# Side-chain chemistry of a minibinder for the cyclin-dependent kinases regulatory subunit

How does a helical protein cover a surface that is partly oily and partly charged? This site on the cyclin-dependent kinases regulatory subunit mixes aromatic and aliphatic side chains with histidines and acidic loops. Burying nonpolar groups is favorable, but burying polar ones is costly unless new partners replace their water.

The target sequence is: MPAAEDRRRAVEKYQQDIWYSARYSDDEFEYRHVILPKALVKYLPKDRLAEEDEWRSLGVQQSPGWWHYERHAPEPHIMLFKRAKDKNGN

The starting 91-residue minibinder is: GEAEVESLFREALASEAALSSILVTIWQVVKRGVLKEREAMRTAERVLKGHGPWRIVDMLEEHAKEWGYDAELFGRVFKILRREVKRELPQ

In silico complex, binder last:
């Protein structure tokens, strides 16, 4: 059985358990964190940040412009995201 | 600002992700300079007051130790949360 099929099945089963925080901001960025259930953590890149298509394939659903900017060292299943603010509030 | 973080804490407390979300938020808002340390603690205290604050603070501390959060920052956080909850009820 292909590993891609195992991953797809896990995402279908557990993506509803992904938890999305509300946002907070400084002058330049909005921030949020996304908490992955344990069953999906093994599909997260271990020694680099996840690219957009990679975290979307894990079932993370959020609007464009967010990028995975830091792994949260104490709890690595927590993905830290930020998005640029512009001066017009977009 | 404090209002956004307060809203985040209140939403987190209504969820199964409460312990992780509160700790990561305090860590990141202080690390990023979004809030000063005292502001983050005050915001957390406002959200935690009025409902078993000792139990939730004990649970947060246990979780922080389990996952290895910074002992200096979070030691100060939990010490203040236990005191601030008592002192911030002027009514």
């Amino acid at each position: 059985m292909p590993a891609a099929e195992d991953r797809r099945r896990a995402v279908e089963k557990y993506q509803q358990d992904i938890w999305y925080s509300a946002r907070y901001s400084d002058d330049e960025f909005e921030y949020r964190h996304v908490i992955l259930p344990k069953a999906l953590v093994k599909y997260l890149p271990k020694d680099r940040l996840a690219e957009e298509d990679e975290w979307r394939s894990l079932g993370v659903q959020q609007s464009p412009g967010w990028w995975h900017y830091e792994r949260h060292a104490p709890e690595p299943h927590i993905m830290l995201f930020k998005r640029a603010k512009d001066k017009n509030g977009n | 600002g404090e209002a956004e973080v307060e809203s985040l804490f209140r939403e987190a407390l209504a969820s199964e992700a409460a312990l992780s979300s509160i700790l990561v938020t305090i860590w990141q808002v202080v690390k990023r300079g979004v809030l000063k340390e005292r502001e983050a603690m005050r915001t957390a205290e406002r959200v935690l007051k009025g409902h078993g604050p000792w139990r939730i603070v004990d649970m947060l501390e246990e979780h922080a130790k389990e996952w290895g959060y910074d002992a200096e920052l979070f030691g100060r956080v939990f010490k203040i949360l236990r005191r601030e909850v008592k002192r911030e009820l002027p009514q």

All structures and outcomes here are model predictions, plausible but not verified by experiment. Each step mutates the template, the best binder so far. Residues belong to the binder unless marked as the target's.

## Step 1: A17H/R32I/V34I

The A17H/R32I/V34I form is predicted to grip the target more tightly, and becomes the template. H17 keeps alanine's contact with target W19 and also reaches target I35. On helix 2, I32 trades a salt bridge with target E70 for packing against target Y24 and D26, while loop residue 34 stays on target Y24. Added nonpolar contact may explain the gain, but no mutation is isolated.

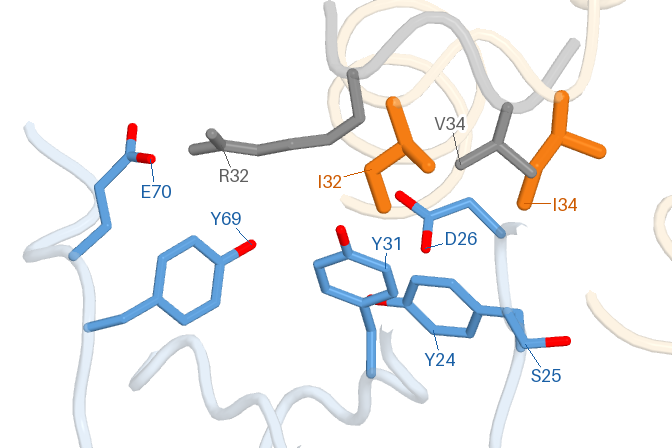
R32I and V34I near target Y24, Y31 and E70, with old side chains gray, new ones orange and target residues blue. These views use one predicted model apiece and draw its polar contacts as dashes; only those that persist from model to model count as bonds in the text.

## Step 2: E11Y/I34T/E66L/R76S

The predicted effect of E11Y/I34T/E66L/R76S on binding is negative, so the template stays. On helix 1, Y11 hydrogen-bonds to the target backbone at Y20 instead of A22. T34 exchanges packing on target Y24 for a hydrogen bond to the backbone of target S25, and L66 loses target K38. The new bonds apparently do not repay these losses.

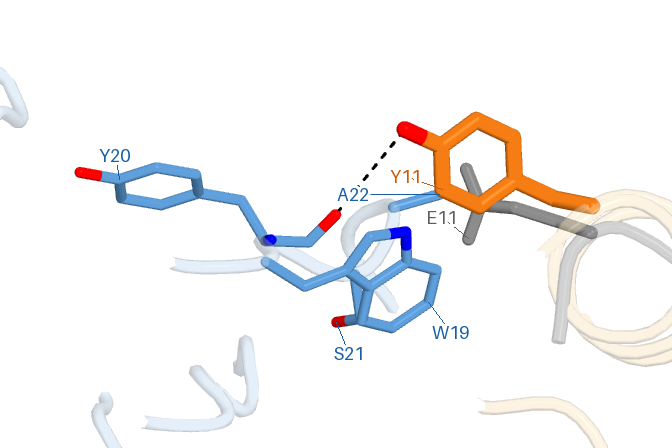
E11Y beside target W19, Y20, S21 and A22.

## Step 3: L8Y/S20T/V24E/Q28N

As far as predicted binding goes, L8Y/S20T/V24E/Q28N is highly detrimental, and the model cannot place the binder reliably. In the template, V24 on helix 2 nestles against target H33, H72 and I78, while Q28 hydrogen-bonds to target Y24 and Y69. Glutamate probably suits that enclosed spot poorly, and the shorter asparagine may miss glutamine's partners.

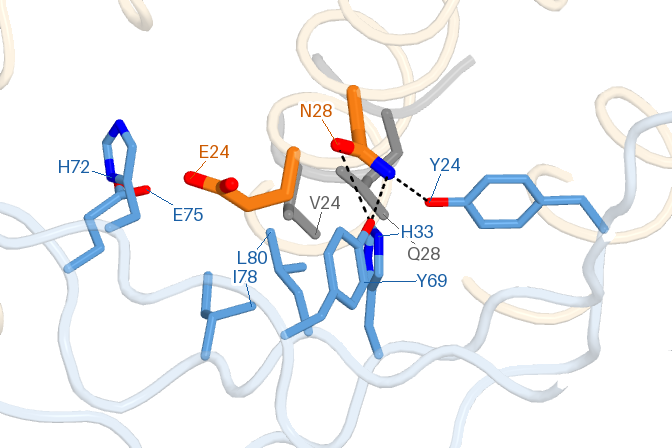
V24E and Q28N among target Y24, H33, Y69, H72 and I78.

## Step 4: E4F/V24E/I34N

Honestly, the E4F/V24E/I34N mutant looks like a large setback in the model, again without a dependable pose. E4 has no steady contact to lose, whereas V24 and I34 both supply nonpolar packing. The recurrence of V24E makes it a suspect, though its companions may contribute.

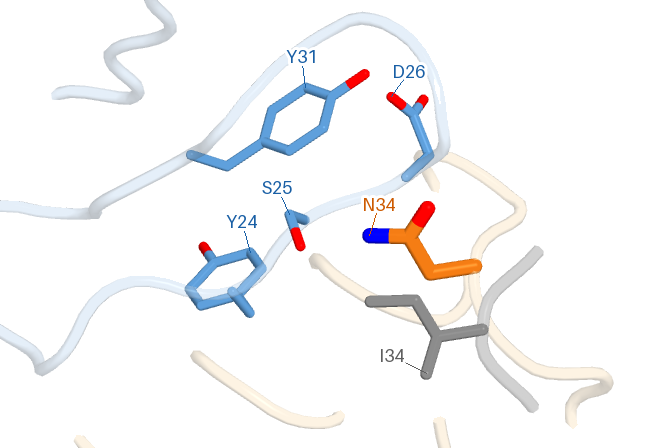
I34N near target Y24, D26 and Y31, with the variant laid onto the template's pose.

## Step 5: L8Y/E11A/K31A

The L8Y/E11A/K31A form is expected to grip the target far less tightly. Y8 on helix 1 adds hydrogen bonds to target S21 and H33. However, A11 loses the bond to the backbone of target A22, and A31 on helix 2 loses the salt bridge with target E70. New contacts at one position need not offset losses at others.

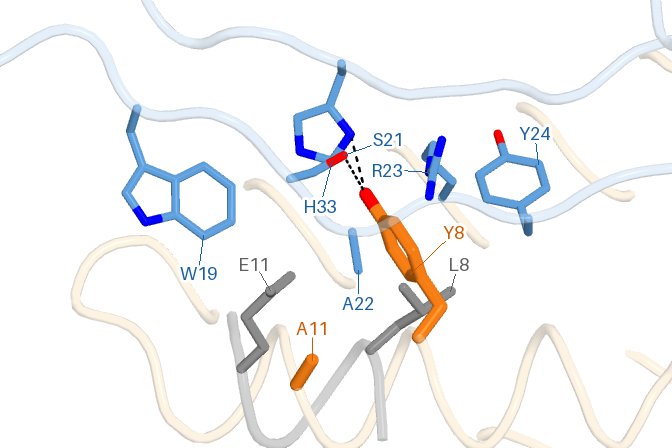
L8Y and E11A beside target W19, S21, A22, Y24 and H33.

## Step 6: L8K/A12I/Q28H/I34L

The computed effect of L8K/A12I/Q28H/I34L on binding is strongly negative. Template residues L8, Q28 and I34 all touch target Y24, and A12 grazes target W19. Changing charge and shape around the tyrosine may disrupt its packing, but the mutant's placement is too uncertain to tell.

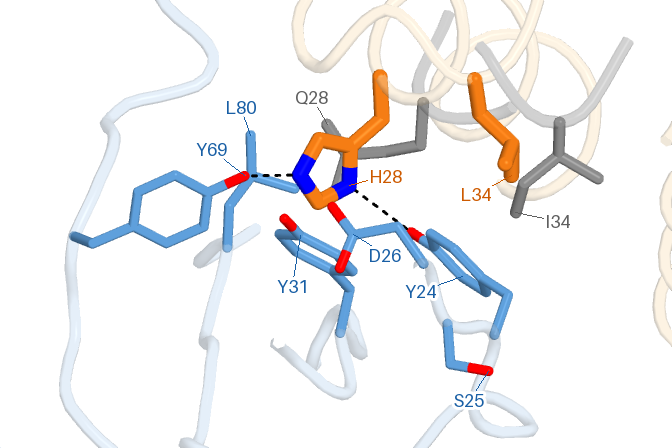
Q28H and I34L near target Y24, Y31, Y69 and L80.

## Step 7: H17R/V24I/K31L

For modelled binding, H17R/V24I/K31L is very harmful, and no convincing complex emerges. Leucine cannot reproduce lysine's salt bridge with target E70. Arginine may fit target W19 and I35 less well than histidine, and even isoleucine's extra carbon could crowd position 24.

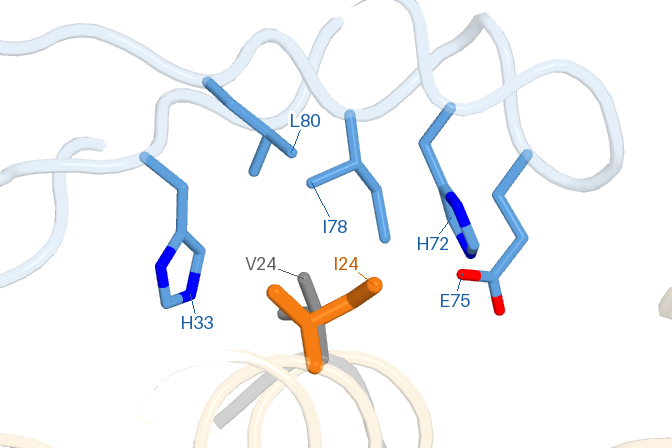
V24I among target H33, H72, I78 and L80.

## Step 8: S20Y/Q28W/W67E

The S20Y/Q28W/W67E mutant looks like a major predicted decline. W28 lies against target E70, H72 and L80, but K31 loses its bridge to that glutamate. Y20 forfeits serine's hydrogen bond to target E75. On helix 4, E67 abandons tryptophan's contacts with target K38, V41 and H77 and sits against target E75, where like charges may repel.

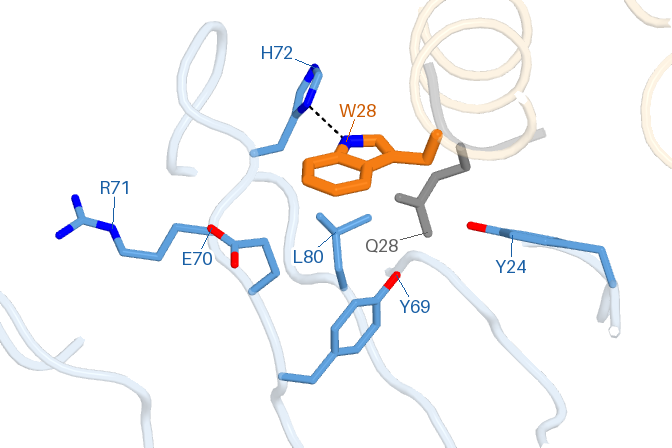
Q28W beside target Y69, E70, H72 and L80.

## Step 9: E11L/S21N/V24L/R76V

The E11L/S21N/V24L/R76V form is predicted to hold the target much more loosely. N21 gains a hydrogen bond to target H33, and L24 additionally reaches target L80. L11 loses the bond to the backbone of target A22, while V76 gives up only a glancing contact. These mixed changes do not readily explain so large a drop.

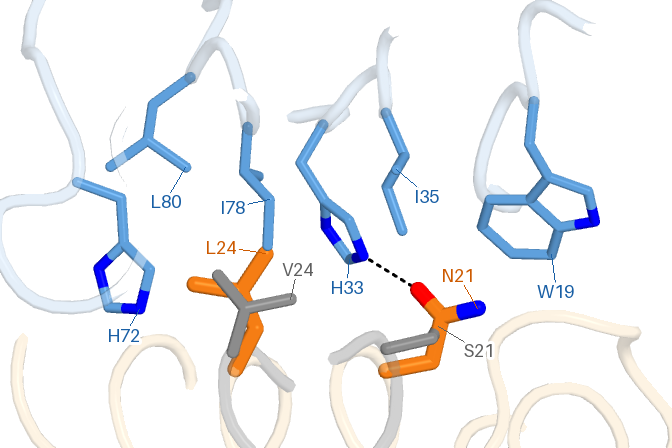
V24L and S21N near target W19, H33, H72, I78 and L80.

## Step 10: L8A/L19P/I32R

The predicted effect of L8A/L19P/I32R on binding is roughly neutral, and the template stays. A8 only brushes target A22 and Y24, and position 19 has no steady contact before or after. R32 restores the salt bridge with target E70, while E4 regains target Y24 and S25. Gains and losses plausibly cancel.

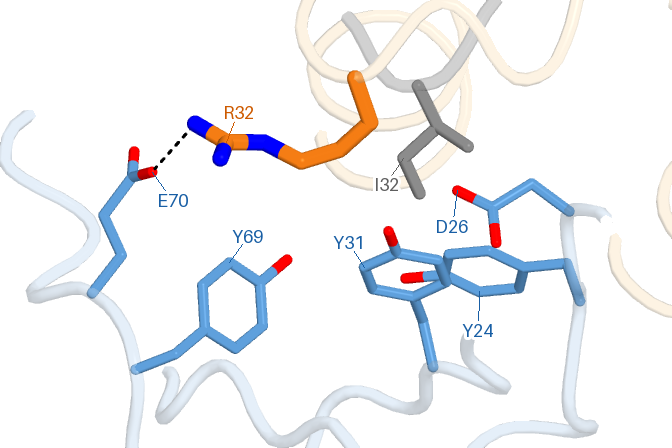
I32R among target Y24, D26, Y31, Y69 and E70.

## Step 11: V24N/H63Y/W67T

As far as computed binding goes, V24N/H63Y/W67T is severely detrimental. N24 hydrogen-bonds to target H33 but loses valine's packing against target H33 and H72. Y63 gains a bond to target E75, whereas little of tryptophan's packing survives in T67. Polar bonds seem poor substitutes for the lost packing.

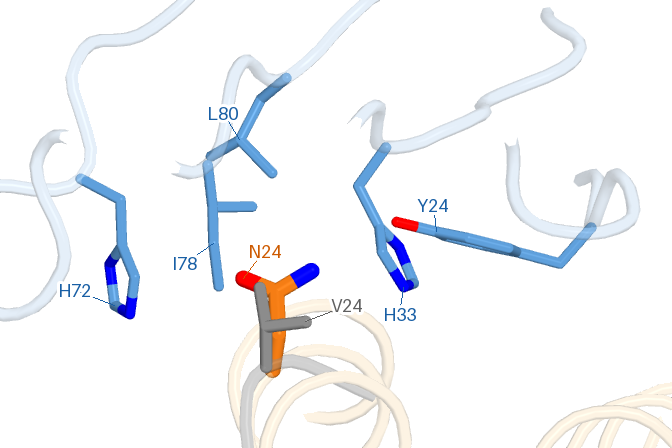
V24N beside target H33, H72 and I78.

## Step 12: E4G/L8S/S20T/E66Y

Frankly, the E4G/L8S/S20T/E66Y mutant looks much worse in the model. T20 keeps the bond to target E75 and adds packing against target I35 and I78. However, G4 and S8 scarcely reach the target, Y66 loses target K38, and Q28 and I32 leave target Y24. Those losses may outweigh threonine's added contact.

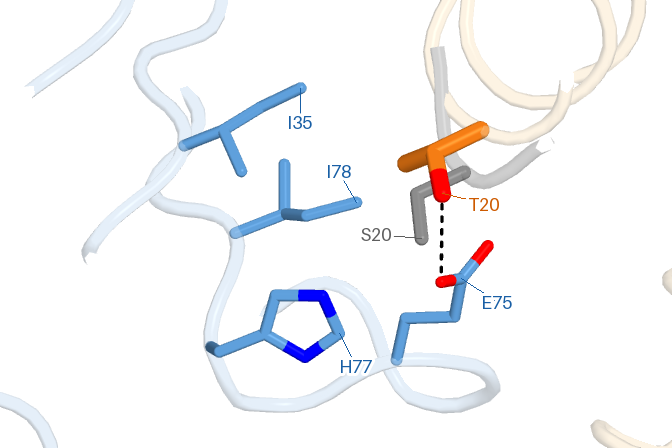
S20T near target I35, E75, H77 and I78.

## Step 13: E4R/K31L/L73G

The E4R/K31L/L73G form has a far weaker predicted grip. R4 finds no steady partner, L31 loses the bridge to target E70, and G73 loses leucine's contact with target E75. Glycine may also destabilize helix 5, so the missing bridge cannot take all the blame.

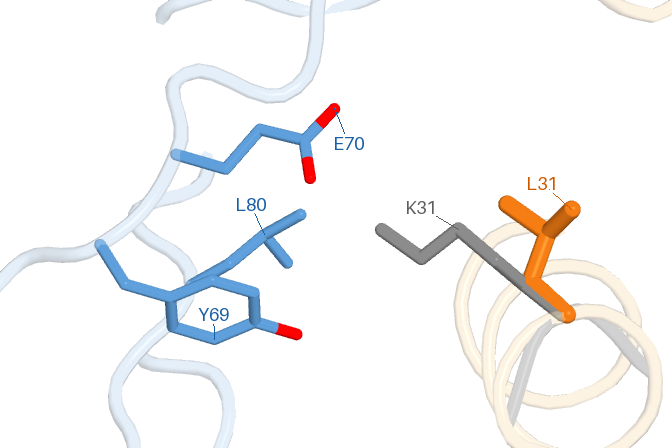
K31L beside target Y69, E70 and L80.

## Step 14: S21E/I32T/L73I/R76M

The expected effect of S21E/I32T/L73I/R76M on binding is sharply negative, with no trustworthy pose. In the template, little S21 rests against target W19, and I32 against target Y24, D26 and Y31. A larger, charged residue at 21 and a more polar one at 32 may suit these largely aromatic surroundings poorly.

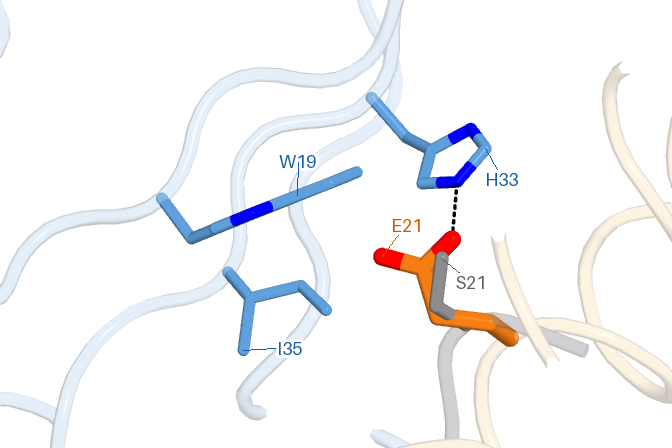
S21E near target W19, H33 and I35.

## Step 15: W27E/I32R/I34V/E45A

As far as predicted binding goes, W27E/I32R/I34V/E45A is beneficial, and this mutant becomes the template. R32 again pairs with target E70 and lies along target Y31 and Y69. V34 touches target Y24, D26 and Y31, while G1 and E4 hydrogen-bond to target S25.

Not every change looks helpful. E27 gives up tryptophan's packing on target H72 and brings a like charge near target E70, and position 45 on helix 3 makes no steady contact. The gain belongs to the combination.

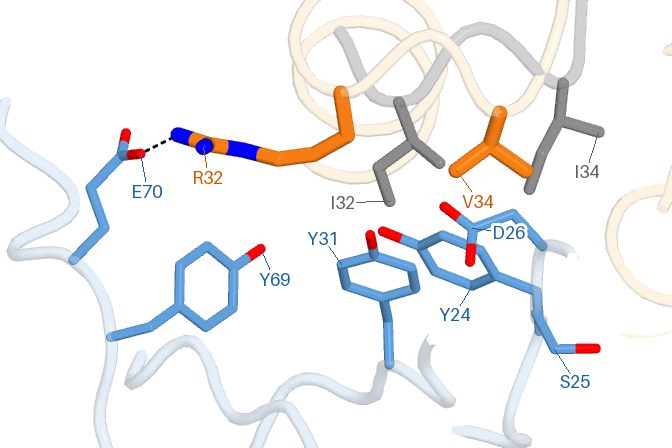
I32R and I34V among target Y24, D26, Y31, Y69 and E70.

## Step 16: S20Y/S21T/W67Y

The S20Y/S21T/W67Y mutant looks like a step backward in the model and is not kept. Y20 loses the hydrogen bond to target E75. T21 shifts from target W19 and H33 to target I35 and I78, giving up serine's bond to the histidine. Y67 preserves the contacts with target P74 and E75, so the serine replacements are the likelier cause.

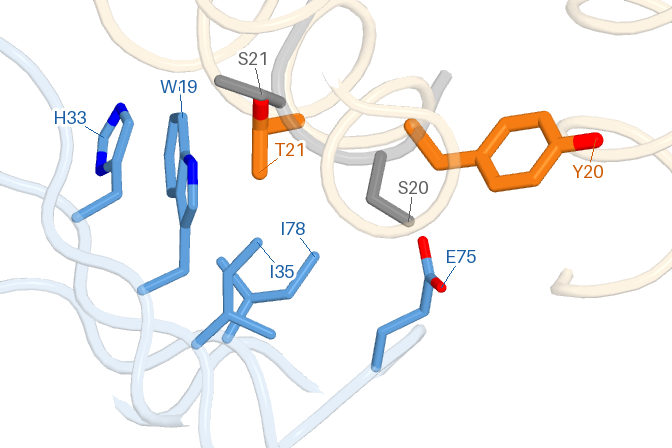
S21T and S20Y near target W19, H33, I35, E75 and I78.

## What this target wants from a binder

The best design comes from step 15 and is predicted to bind far better than the start. Positions 32 and 34 have reverted, leaving A17H/W27E/E45A as the net change.

Its sequence is: GEAEVESLFREALASEHALSSILVTIEQVVKRGVLKEREAMRTAARVLKGHGPWRIVDMLEEHAKEWGYDAELFGRVFKILRREVKRELPQ

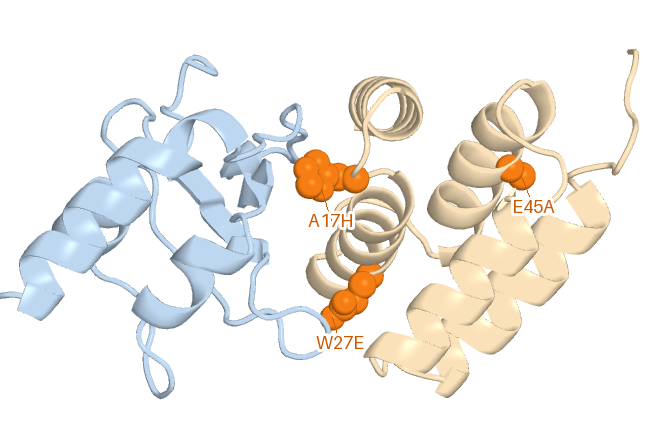
The final complex, with the target pale blue, the binder pale orange and side chains that differ from the start as orange spheres.

The predictions favor an interface centered on helix 2, although grouped mutations make each positional preference an inference. They favor compact, nonpolar valine at 24 against target H33, H72 and I78; every variant with a larger, polar or charged replacement fares far worse. Small serines at 20 and 21 hydrogen-bond to target E75 and H33, and glutamine at 28 reaches target Y69, E70 and L80. Lysine at 31 answers the charge of target E70, joined by arginine at 32, where isoleucine is also workable.

Around this center, the predictions favor histidine at 17 against target W19 and I35, glutamate at 11 for the target backbone, nonpolar residues at 8 and 34 around target Y24, and an aromatic ring at 67 near target P74 and E75. They argue against crowding positions 20, 21, 24 and 28, removing the charge at 31, or sacrificing established packing merely to add a hydrogen bond.